The target is a TlpA family protein disulfide reductase from Cytophagales.

Target sequence: MIKPATLFLATFLLTVMSYAQVASDLPAMHVTGLDGKNFSVKSLKGKTVVVMFQPDCDHCQREATQIQENIAAFKPYQLYFITTATSAEIKKFAAEYKLNTYANVHFGTTTLGDILGTYGPIETPSLYIYNADGRLVKKFNGEANIHVVKKHL

Starting minibinder: SEAERRVQEVLDRYGVPEEASRLIMLAAATLRAFLKASAGMSDEEVQEIFEQYLAVVKSALQFTEPSKAAAEIYAEVREILEEMKAEERRKLQ

Here is the predicted structure of the unmutated complex.
């Protein structure tokens, strides 16, 4: 016979795990842009790519290089690079990888809690492709081959 | 618990910030409670849930300083939690 406290705890755990597996549309995740303005990812319009990253992550650095070298393929998209790092660290990263020169490339910061609550447990980097209706087309958890990513753009 | 104390000690040794430490410790405590209540579940079912908790730990470490040490910290934390899993499952036999 399962005790009520055990059933309650198990139900709570299953609920947490379910949230970690759900996001298929542009999520209601709050991000602070480099201009200091807060926005919700859900409010983004048009074709969107979200890249979750950390500036000092070797895999993220490689992926940033590949994206920059293939930036023409992303021209129809607004690219959002989102991290928990500071604005200063983001500005340095964007300049180092020459990603601060493109009108369709944006950077922002959010909290660890917001990332986990929105996307669940993910690796760095992760890349999410959304169509113009805000529906998820493809996600990549962990460093992805840029030529595979391009097939979905 | 002893596992939780050991995990906290690892996080402190590497200087893992408070936000990430709180999330990892919550994951460890919740995992322990799950394991204590896992009688009647197969080892495969338990392992699947165990890996979900470890994915939270890994993700938290990758998104915080020191991000370059994340794999090393994760390995130490995972070892402790593997031992905790074995102990709690043994108690249910």
């Amino acid at each position: 016979m399962i005790k009520p406290a055990t059933l309650f705890l198990a139900t709570f755990l299953l609920t947490v795990m379910s949230y970690a597996q759900v996001a298929s549309d542009l999520p209601a995740m709050h991000v602070t842009g480099l201009d200091g303005k807060n926005f919700s990812v859900k409010s983004l319009k048009g074709k969107t790519v979200v890249v979750m990253f950390q500036p000092d992550c070797d895999h993220c650095q490689r992926e940033a290089t590949q994206i920059q070298e293939n930036i023409a393929a992303f021209k129809p998209y607004q690219l959002y690079f989102i991290t928990t790092a500071t604005s200063a660290e983001i500005k340095k990263f964007a300049a180092e990888y020459k990603l601060n020169t493109y009108a369709n490339v944006h950077f922002g910061t959010t909290t660890l809690g917001d990332i986990l609550g929105t996307y669940g447990p993910i690796e760095t980097p992760s890349l999410y492709i959304y169509n113009a209706d805000g529906r998820l087309v493809k996600k990549f958890n962990g460093e992805a081959n840029i030529h595979v990513v391009k097939k979905h753009l | 618990s002893e596992a939780e104390r050991r995990v906290q000690e690892v996080l402190d040794r590497y200087g893992v910030p408070e936000e990430a430490s709180r999330l990892i410790m919550l994951a460890a405590a919740t995992l322990r409670a799950f394991l204590k209540a896992s009688a009647g579940m197969s080892d495969e079912e338990v392992q699947e849930i165990f890996e979900q908790y470890l994915a939270v730990v890994k993700s938290a470490l990758q998104f915080t300083e020191p991000s370059k040490a994340a794999a090393e910290i994760y390995a130490e934390v995972r070892e402790i939690l593997e031992e905790m899993k074995a102990e709690e499952r043994r108690k249910l036999q």

All structures and outcomes here are computed predictions, and none has been tested in the lab.

## Phe63Leu

Q: What happens when Phe63, on the binder's third helix, becomes leucine?

A: Predicted binding is stronger, and Phe63Leu becomes the parent, the design on which further mutations are made. Leucine keeps a backbone hydrogen bond to target Thr84 and side-chain contact with Thr84, Ile115 and Ile122. It gives up target Met52, Gln54 and Thr124 but reaches Leu112, as binder Glu19 and Thr64 now do too. The smaller side chain may fit this hydrophobic patch more comfortably. Elsewhere, a salt bridge and a close approach of like charges both disappear.

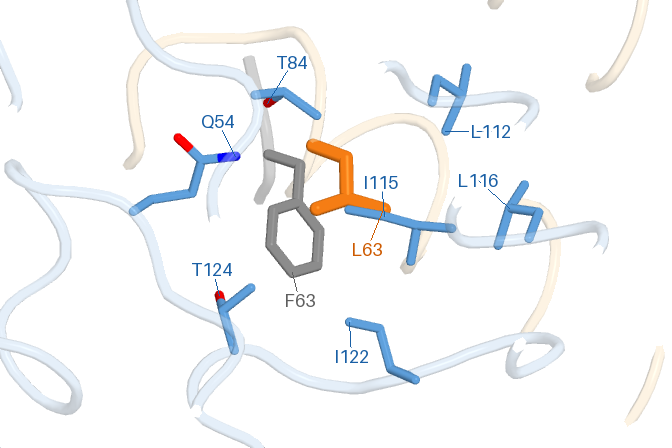
Phe63Leu, with the old side chain in gray, the new in orange, and target residues including Thr84, Leu112 and Ile122 in blue. These views use one predicted model apiece and draw its polar contacts as dashes; the text goes by what most predictions agree on, which may be fewer bonds.

## Thr30Ser

Q: Does Thr30Ser, which removes a methyl group on the binder's second helix, make a difference?

A: The mutant ranks about the same, so the parent stays. Either residue touches target Ala10, suggesting that the methyl adds little.

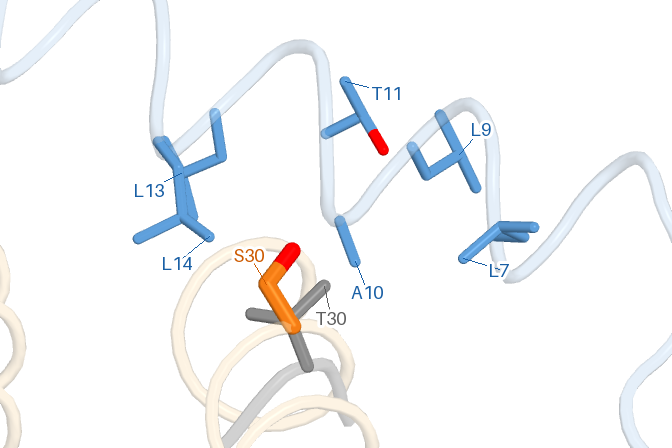
Thr30Ser near target Leu9, Ala10 and Leu13.

## Lys58Val

Q: How does the binder fare with Lys58Val on its third helix?

A: It ranks far worse. The parent's lysine forms a salt bridge with target Glu123, which a short, uncharged valine cannot make. That loss is a plausible cause, though the mutant cannot be placed reliably on the target.

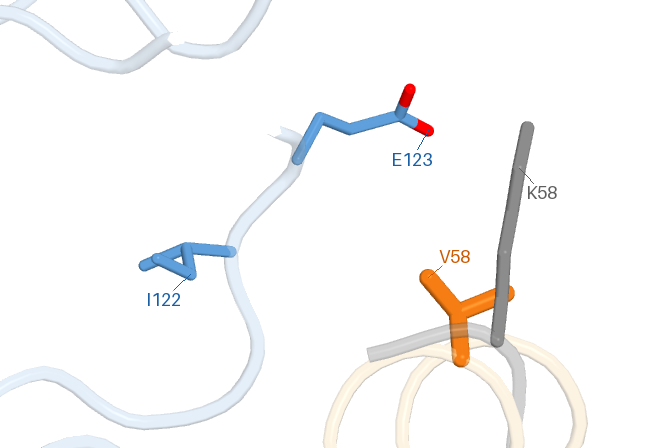
Lys58Val, overlaid on the parent's pose, with target Ile122 and Glu123.

## Glu19Arg

Q: What does reversing a charge on the binder's second helix, with Glu19Arg, do?

A: Predicted binding is essentially unchanged, and the parent is kept. Glutamate rests against target Leu112 and hydrogen-bonds to the backbone of Gly113, while arginine finds no lasting partner. Those contacts appear dispensable.

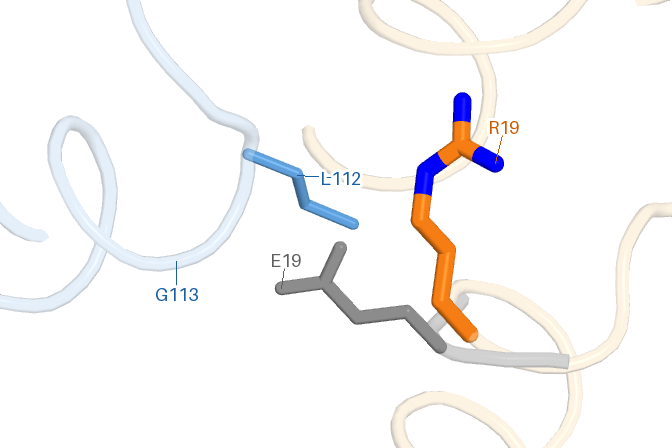
Glu19Arg beside target Leu112 and Gly113.

## Ala55Asp

Q: What if Ala55Asp adds a negative charge to the binder's third helix?

A: The calculation disfavors it. Both residues touch target Pro121, but binder Leu63 loses its packing against target Thr84, and binder Ser67 its packing against target Asp56. A carboxylate probably makes a poor neighbor for the nonpolar proline ring, which offers nothing to replace the water around the charge.

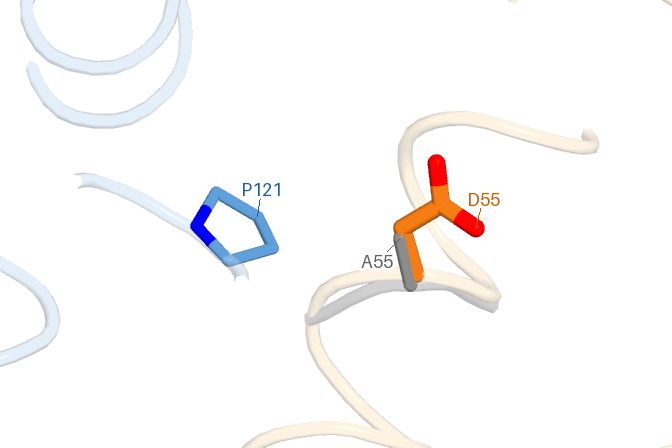
Ala55Asp next to target Pro121.

## Leu63Met

Q: How does Leu63Met, with its longer, unbranched side chain, compare with the parent?

A: Predicted binding is weaker. Methionine reaches target Gln54, Thr83 and Thr124 but lets go of Ile115 and Ile122, and the binder shifts position. The flexible chain may match the site less closely than compact leucine does.

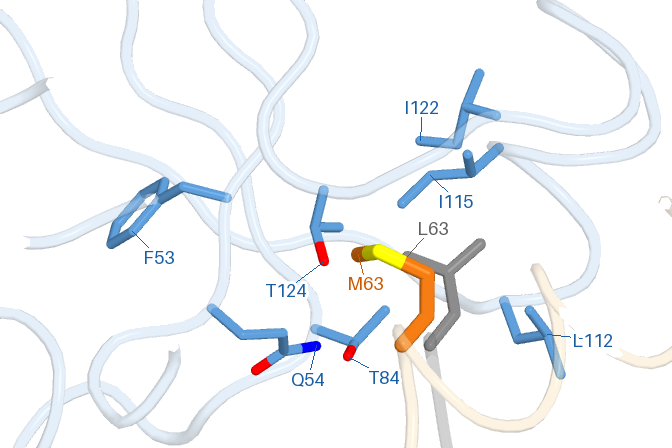
Leu63Met among target Gln54, Thr84, Ile115 and Ile122.

## Tyr53Lys and Ala55Leu

Q: What comes of making Tyr53Lys and Ala55Leu together on the binder's third helix?

A: The pair ranks better and becomes the new parent. Tyr53 touches target Leu14, whereas Lys53 has no consistent partner. Leu55 keeps alanine's contact with target Pro121 and extends to Glu123, and binder Gln62 gains a hydrogen bond to target Thr124. Leucine's broader nonpolar surface could explain the gain, but neither mutation is tested alone.

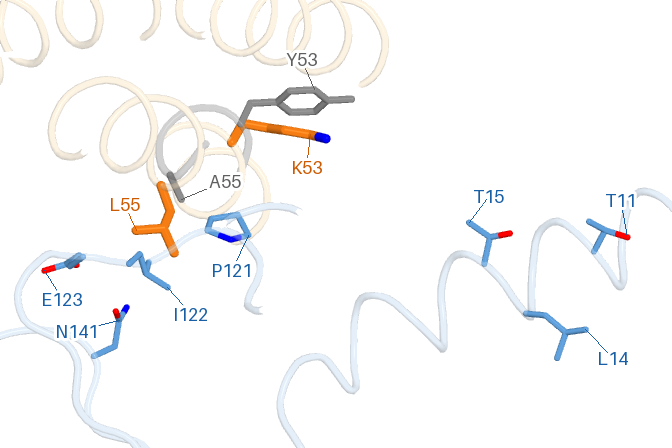
Tyr53Lys and Ala55Leu with target Leu14, Pro121 and Glu123.

## Leu55Phe and Ser59Asn

Q: How does the same helix respond to Leu55Phe plus Ser59Asn?

A: This mutant is strongly disfavored by the calculation, and no dependable bound arrangement emerges. In the parent, both positions lie against target Pro121, and binder Ser59 hydrogen-bonds to the backbone of target Ile122. Larger side chains might crowd this loop, though either mutation could be responsible.

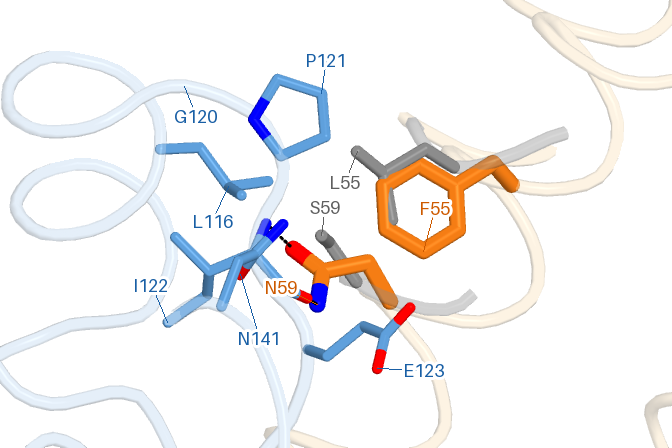
Leu55Phe and Ser59Asn around target Pro121, Ile122 and Glu123.

## Lys58Arg

Q: What is the effect of Lys58Arg, which trades one positive side chain for another?

A: The mutant ranks worse. In this comparison, both lysine and arginine lie against target Glu123, so the contacts do not explain the difference.

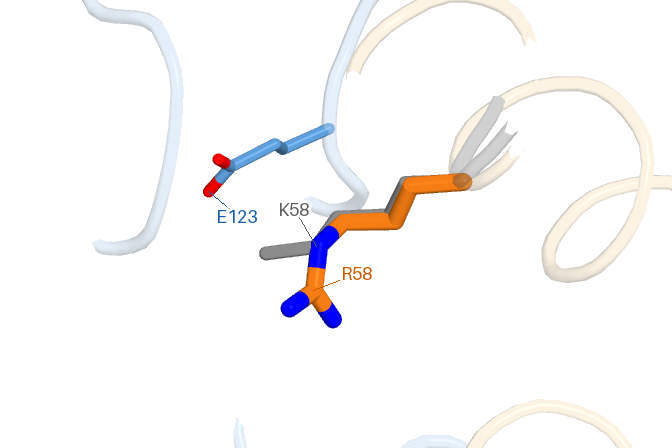
Lys58Arg beside target Glu123.

## Leu23Tyr

Q: What happens when Leu23Tyr puts an aromatic ring on the binder's second helix?

A: The calculation favors it, and it is carried forward as the parent. Leucine touches only target Leu112, while tyrosine spans Leu112 and Leu116. These sit a turn apart on a target helix, so the ring probably covers more of a continuous hydrophobic surface.

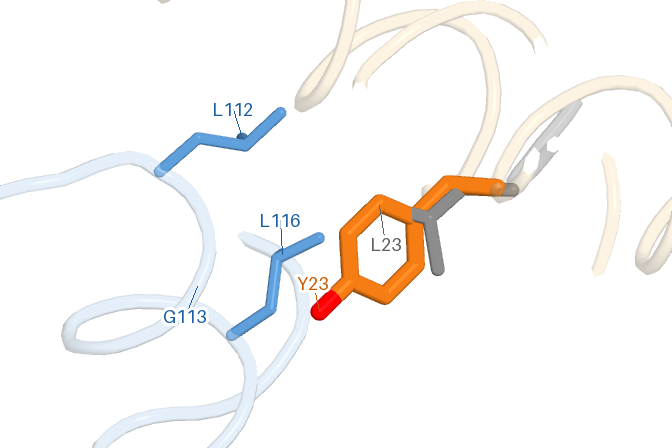
Leu23Tyr with target Leu112, Gly113 and Leu116.

## Tyr23Leu and Leu63Ile

Q: Where does a mutant combining Tyr23Leu and Leu63Ile stand?

A: Its predicted binding is much weaker. Binder position 23 loses target Leu116, although Ile63 picks it up. The binder shifts, gaining some contacts while its Val56, Lys58 and Gln62 lose interactions with target Pro121, Glu123 and Thr124, respectively. Undoing the tyrosine probably costs something, and isoleucine's branch near the backbone may add to the damage.

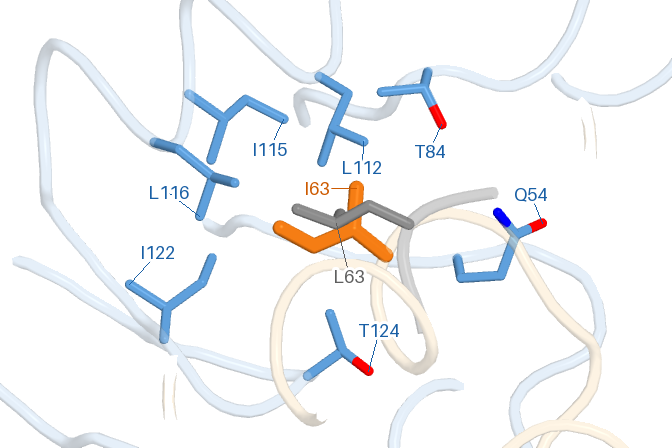
Leu63Ile among target Thr84, Leu112, Leu116 and Ile122.

## Lys58Arg and Leu63Val

Q: What about pairing Lys58Arg with Leu63Val?

A: Together they rank far worse. Arginine loses lysine's salt bridge to target Glu123 and settles on no other partner, and the shorter valine no longer reaches target Ile115. Binder Val56, Gln62 and Ser67 also lose interactions, despite gains elsewhere at target Gly113. Arginine is already disfavored alone in an earlier parent, so valine's share is uncertain.

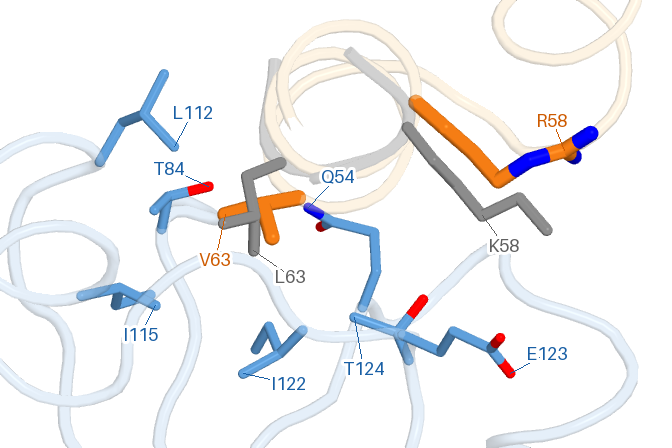
Lys58Arg and Leu63Val with target Thr84, Ile115 and Glu123.

## Lys58Phe

Q: How does the binder take an aromatic ring at position 58, with Lys58Phe?

A: Predicted binding is far weaker, and the mutant's position on the target is uncertain. Phenylalanine offers nonpolar surface but cannot pair with the charge of target Glu123. Taken with valine and arginine, this suggests that both the charge and the shape of lysine matter.

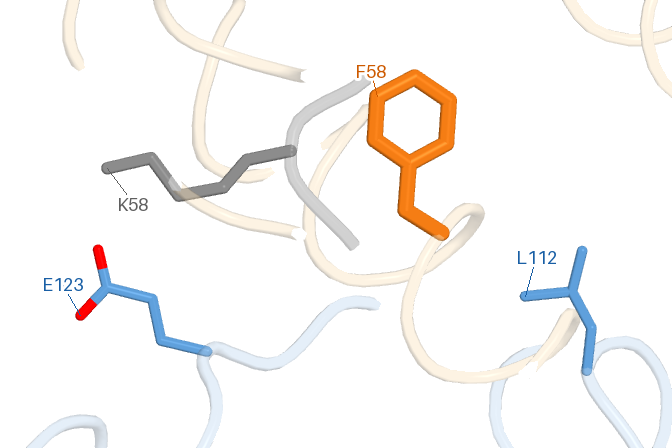
Lys58Phe, overlaid on the parent's pose, with target Leu112 and Glu123.

## Leu63Met in the current parent

Q: What does Leu63Met do now that the binder carries Tyr23, Lys53 and Leu55?

A: It is heavily disfavored by the calculation. Methionine again reaches target Gln54, Thr83 and Thr124 and loses Ile115, though this time it keeps Ile122. Binder Ser67 also loses a hydrogen bond to the backbone of target Asp56. In both settings, the new neighbors seem not to make up for leucine's fit.

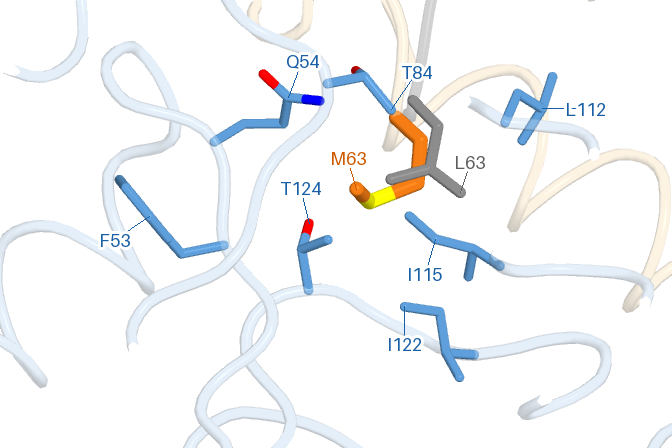
Leu63Met with target Gln54, Thr84, Ile115 and Thr124.

## Ser67Arg

Q: What follows from Ser67Arg on the binder's fourth helix?

A: The mutant ranks much worse and yields no trustworthy model of the complex. Serine nestles against target Asp56, hydrogen-bonding to its side chain and to the backbones of Asp56 and Cys57. Arginine could complement aspartate's charge in principle, but is probably too large for such a close approach.

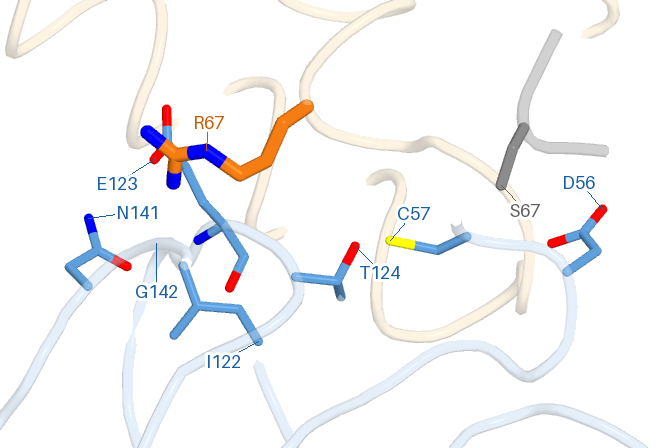
Ser67Arg, overlaid on the parent's pose, near target Asp56 and Cys57.

## Tyr23Leu and Leu63Phe

Q: What if Tyr23Leu and Leu63Phe restore the binder's starting residues at both positions?

A: Predicted binding is weaker. Leu23 again falls short of target Leu116. Phe63 keeps leucine's neighbors and adds target Gln54 and Thr124, so extra contact is no guarantee of a gain. The result agrees with the earlier single mutations at these positions.

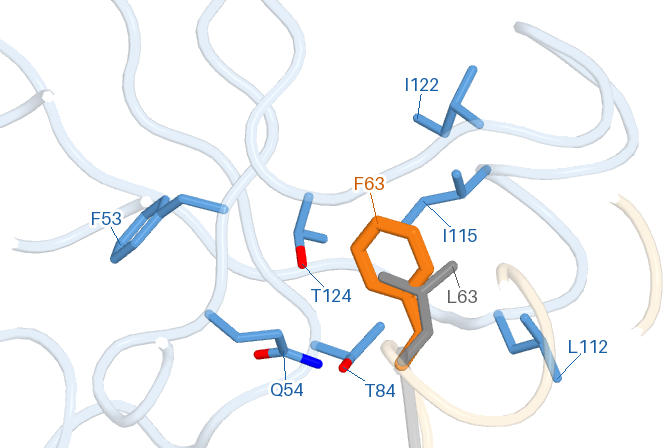
Leu63Phe among target Gln54, Thr84, Leu112 and Thr124.

## Gln62Leu

Q: How does Gln62Leu, a polar-to-nonpolar swap on the binder's third helix, turn out?

A: It ranks worse, and the parent stays. Glutamine hydrogen-bonds to the backbone and side chain of target Thr124, whereas leucine simply leans on target Glu123. That contact seems a poor substitute for the amide's hydrogen bonds.

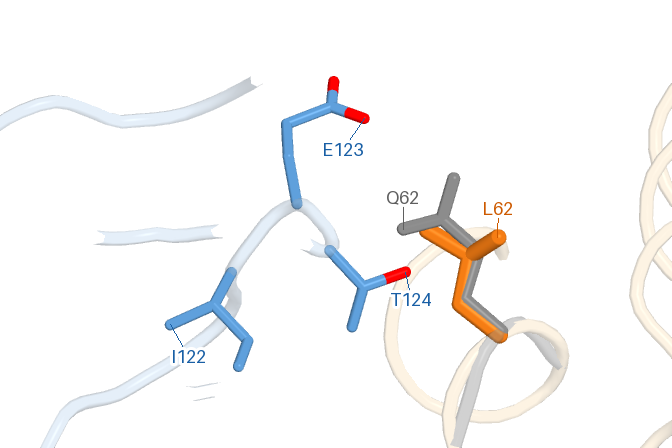
Gln62Leu, with the parent overlaid on the mutant's pose, beside target Ile122, Glu123 and Thr124.

## What this target wants

The best design is the one reached with Leu23Tyr, which also carries Tyr53Lys, Ala55Leu and Phe63Leu. It ranks far better than the start, and its interface is predicted with confidence.

Final sequence: SEAERRVQEVLDRYGVPEEASRYIMLAAATLRAFLKASAGMSDEEVQEIFEQKLLVVKSALQLTEPSKAAAEIYAEVREILEEMKAEERRKLQ

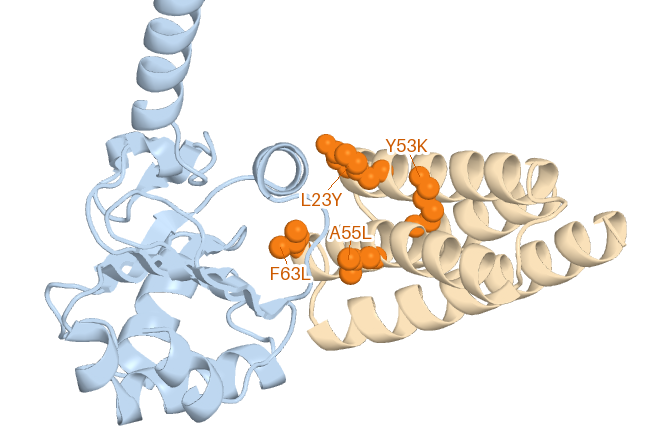
The final complex, with the target in pale blue, the binder in pale orange, and side chains that differ from the start as orange spheres.

The predictions favor a closely fitted hydrophobic center. At binder position 63, leucine sits among target Thr84, Leu112, Ile115 and Ile122, and outranks phenylalanine and methionine. Isoleucine and valine appear only in double mutants, both strongly disfavored. At binder position 23, tyrosine is preferred to leucine and covers target Leu112 and Leu116.

Along the target loop from Pro121 to Thr124, the calculation favors a mix of nonpolar cover and specific polar partners. Binder Leu55, Val56 and Ser59 surround the proline, although leucine's benefit is seen only together with Tyr53Lys. Aspartate at 55 is disfavored, as is enlarging 55 and 59 together. Binder position 58 does best with lysine facing target Glu123, where even arginine falls short, and position 62 with glutamine bonding to target Thr124.

At target Asp56 and Cys57, the predictions favor the binder's small, hydrogen-bonding Ser67 over bulky arginine. Binder positions 19 and 30 tolerate the one substitution tried at each. The changes to avoid, by these calculations, are those that alter the shape at 63, crowd the target's loops, or replace Lys58 or Gln62 with a nonpolar side chain.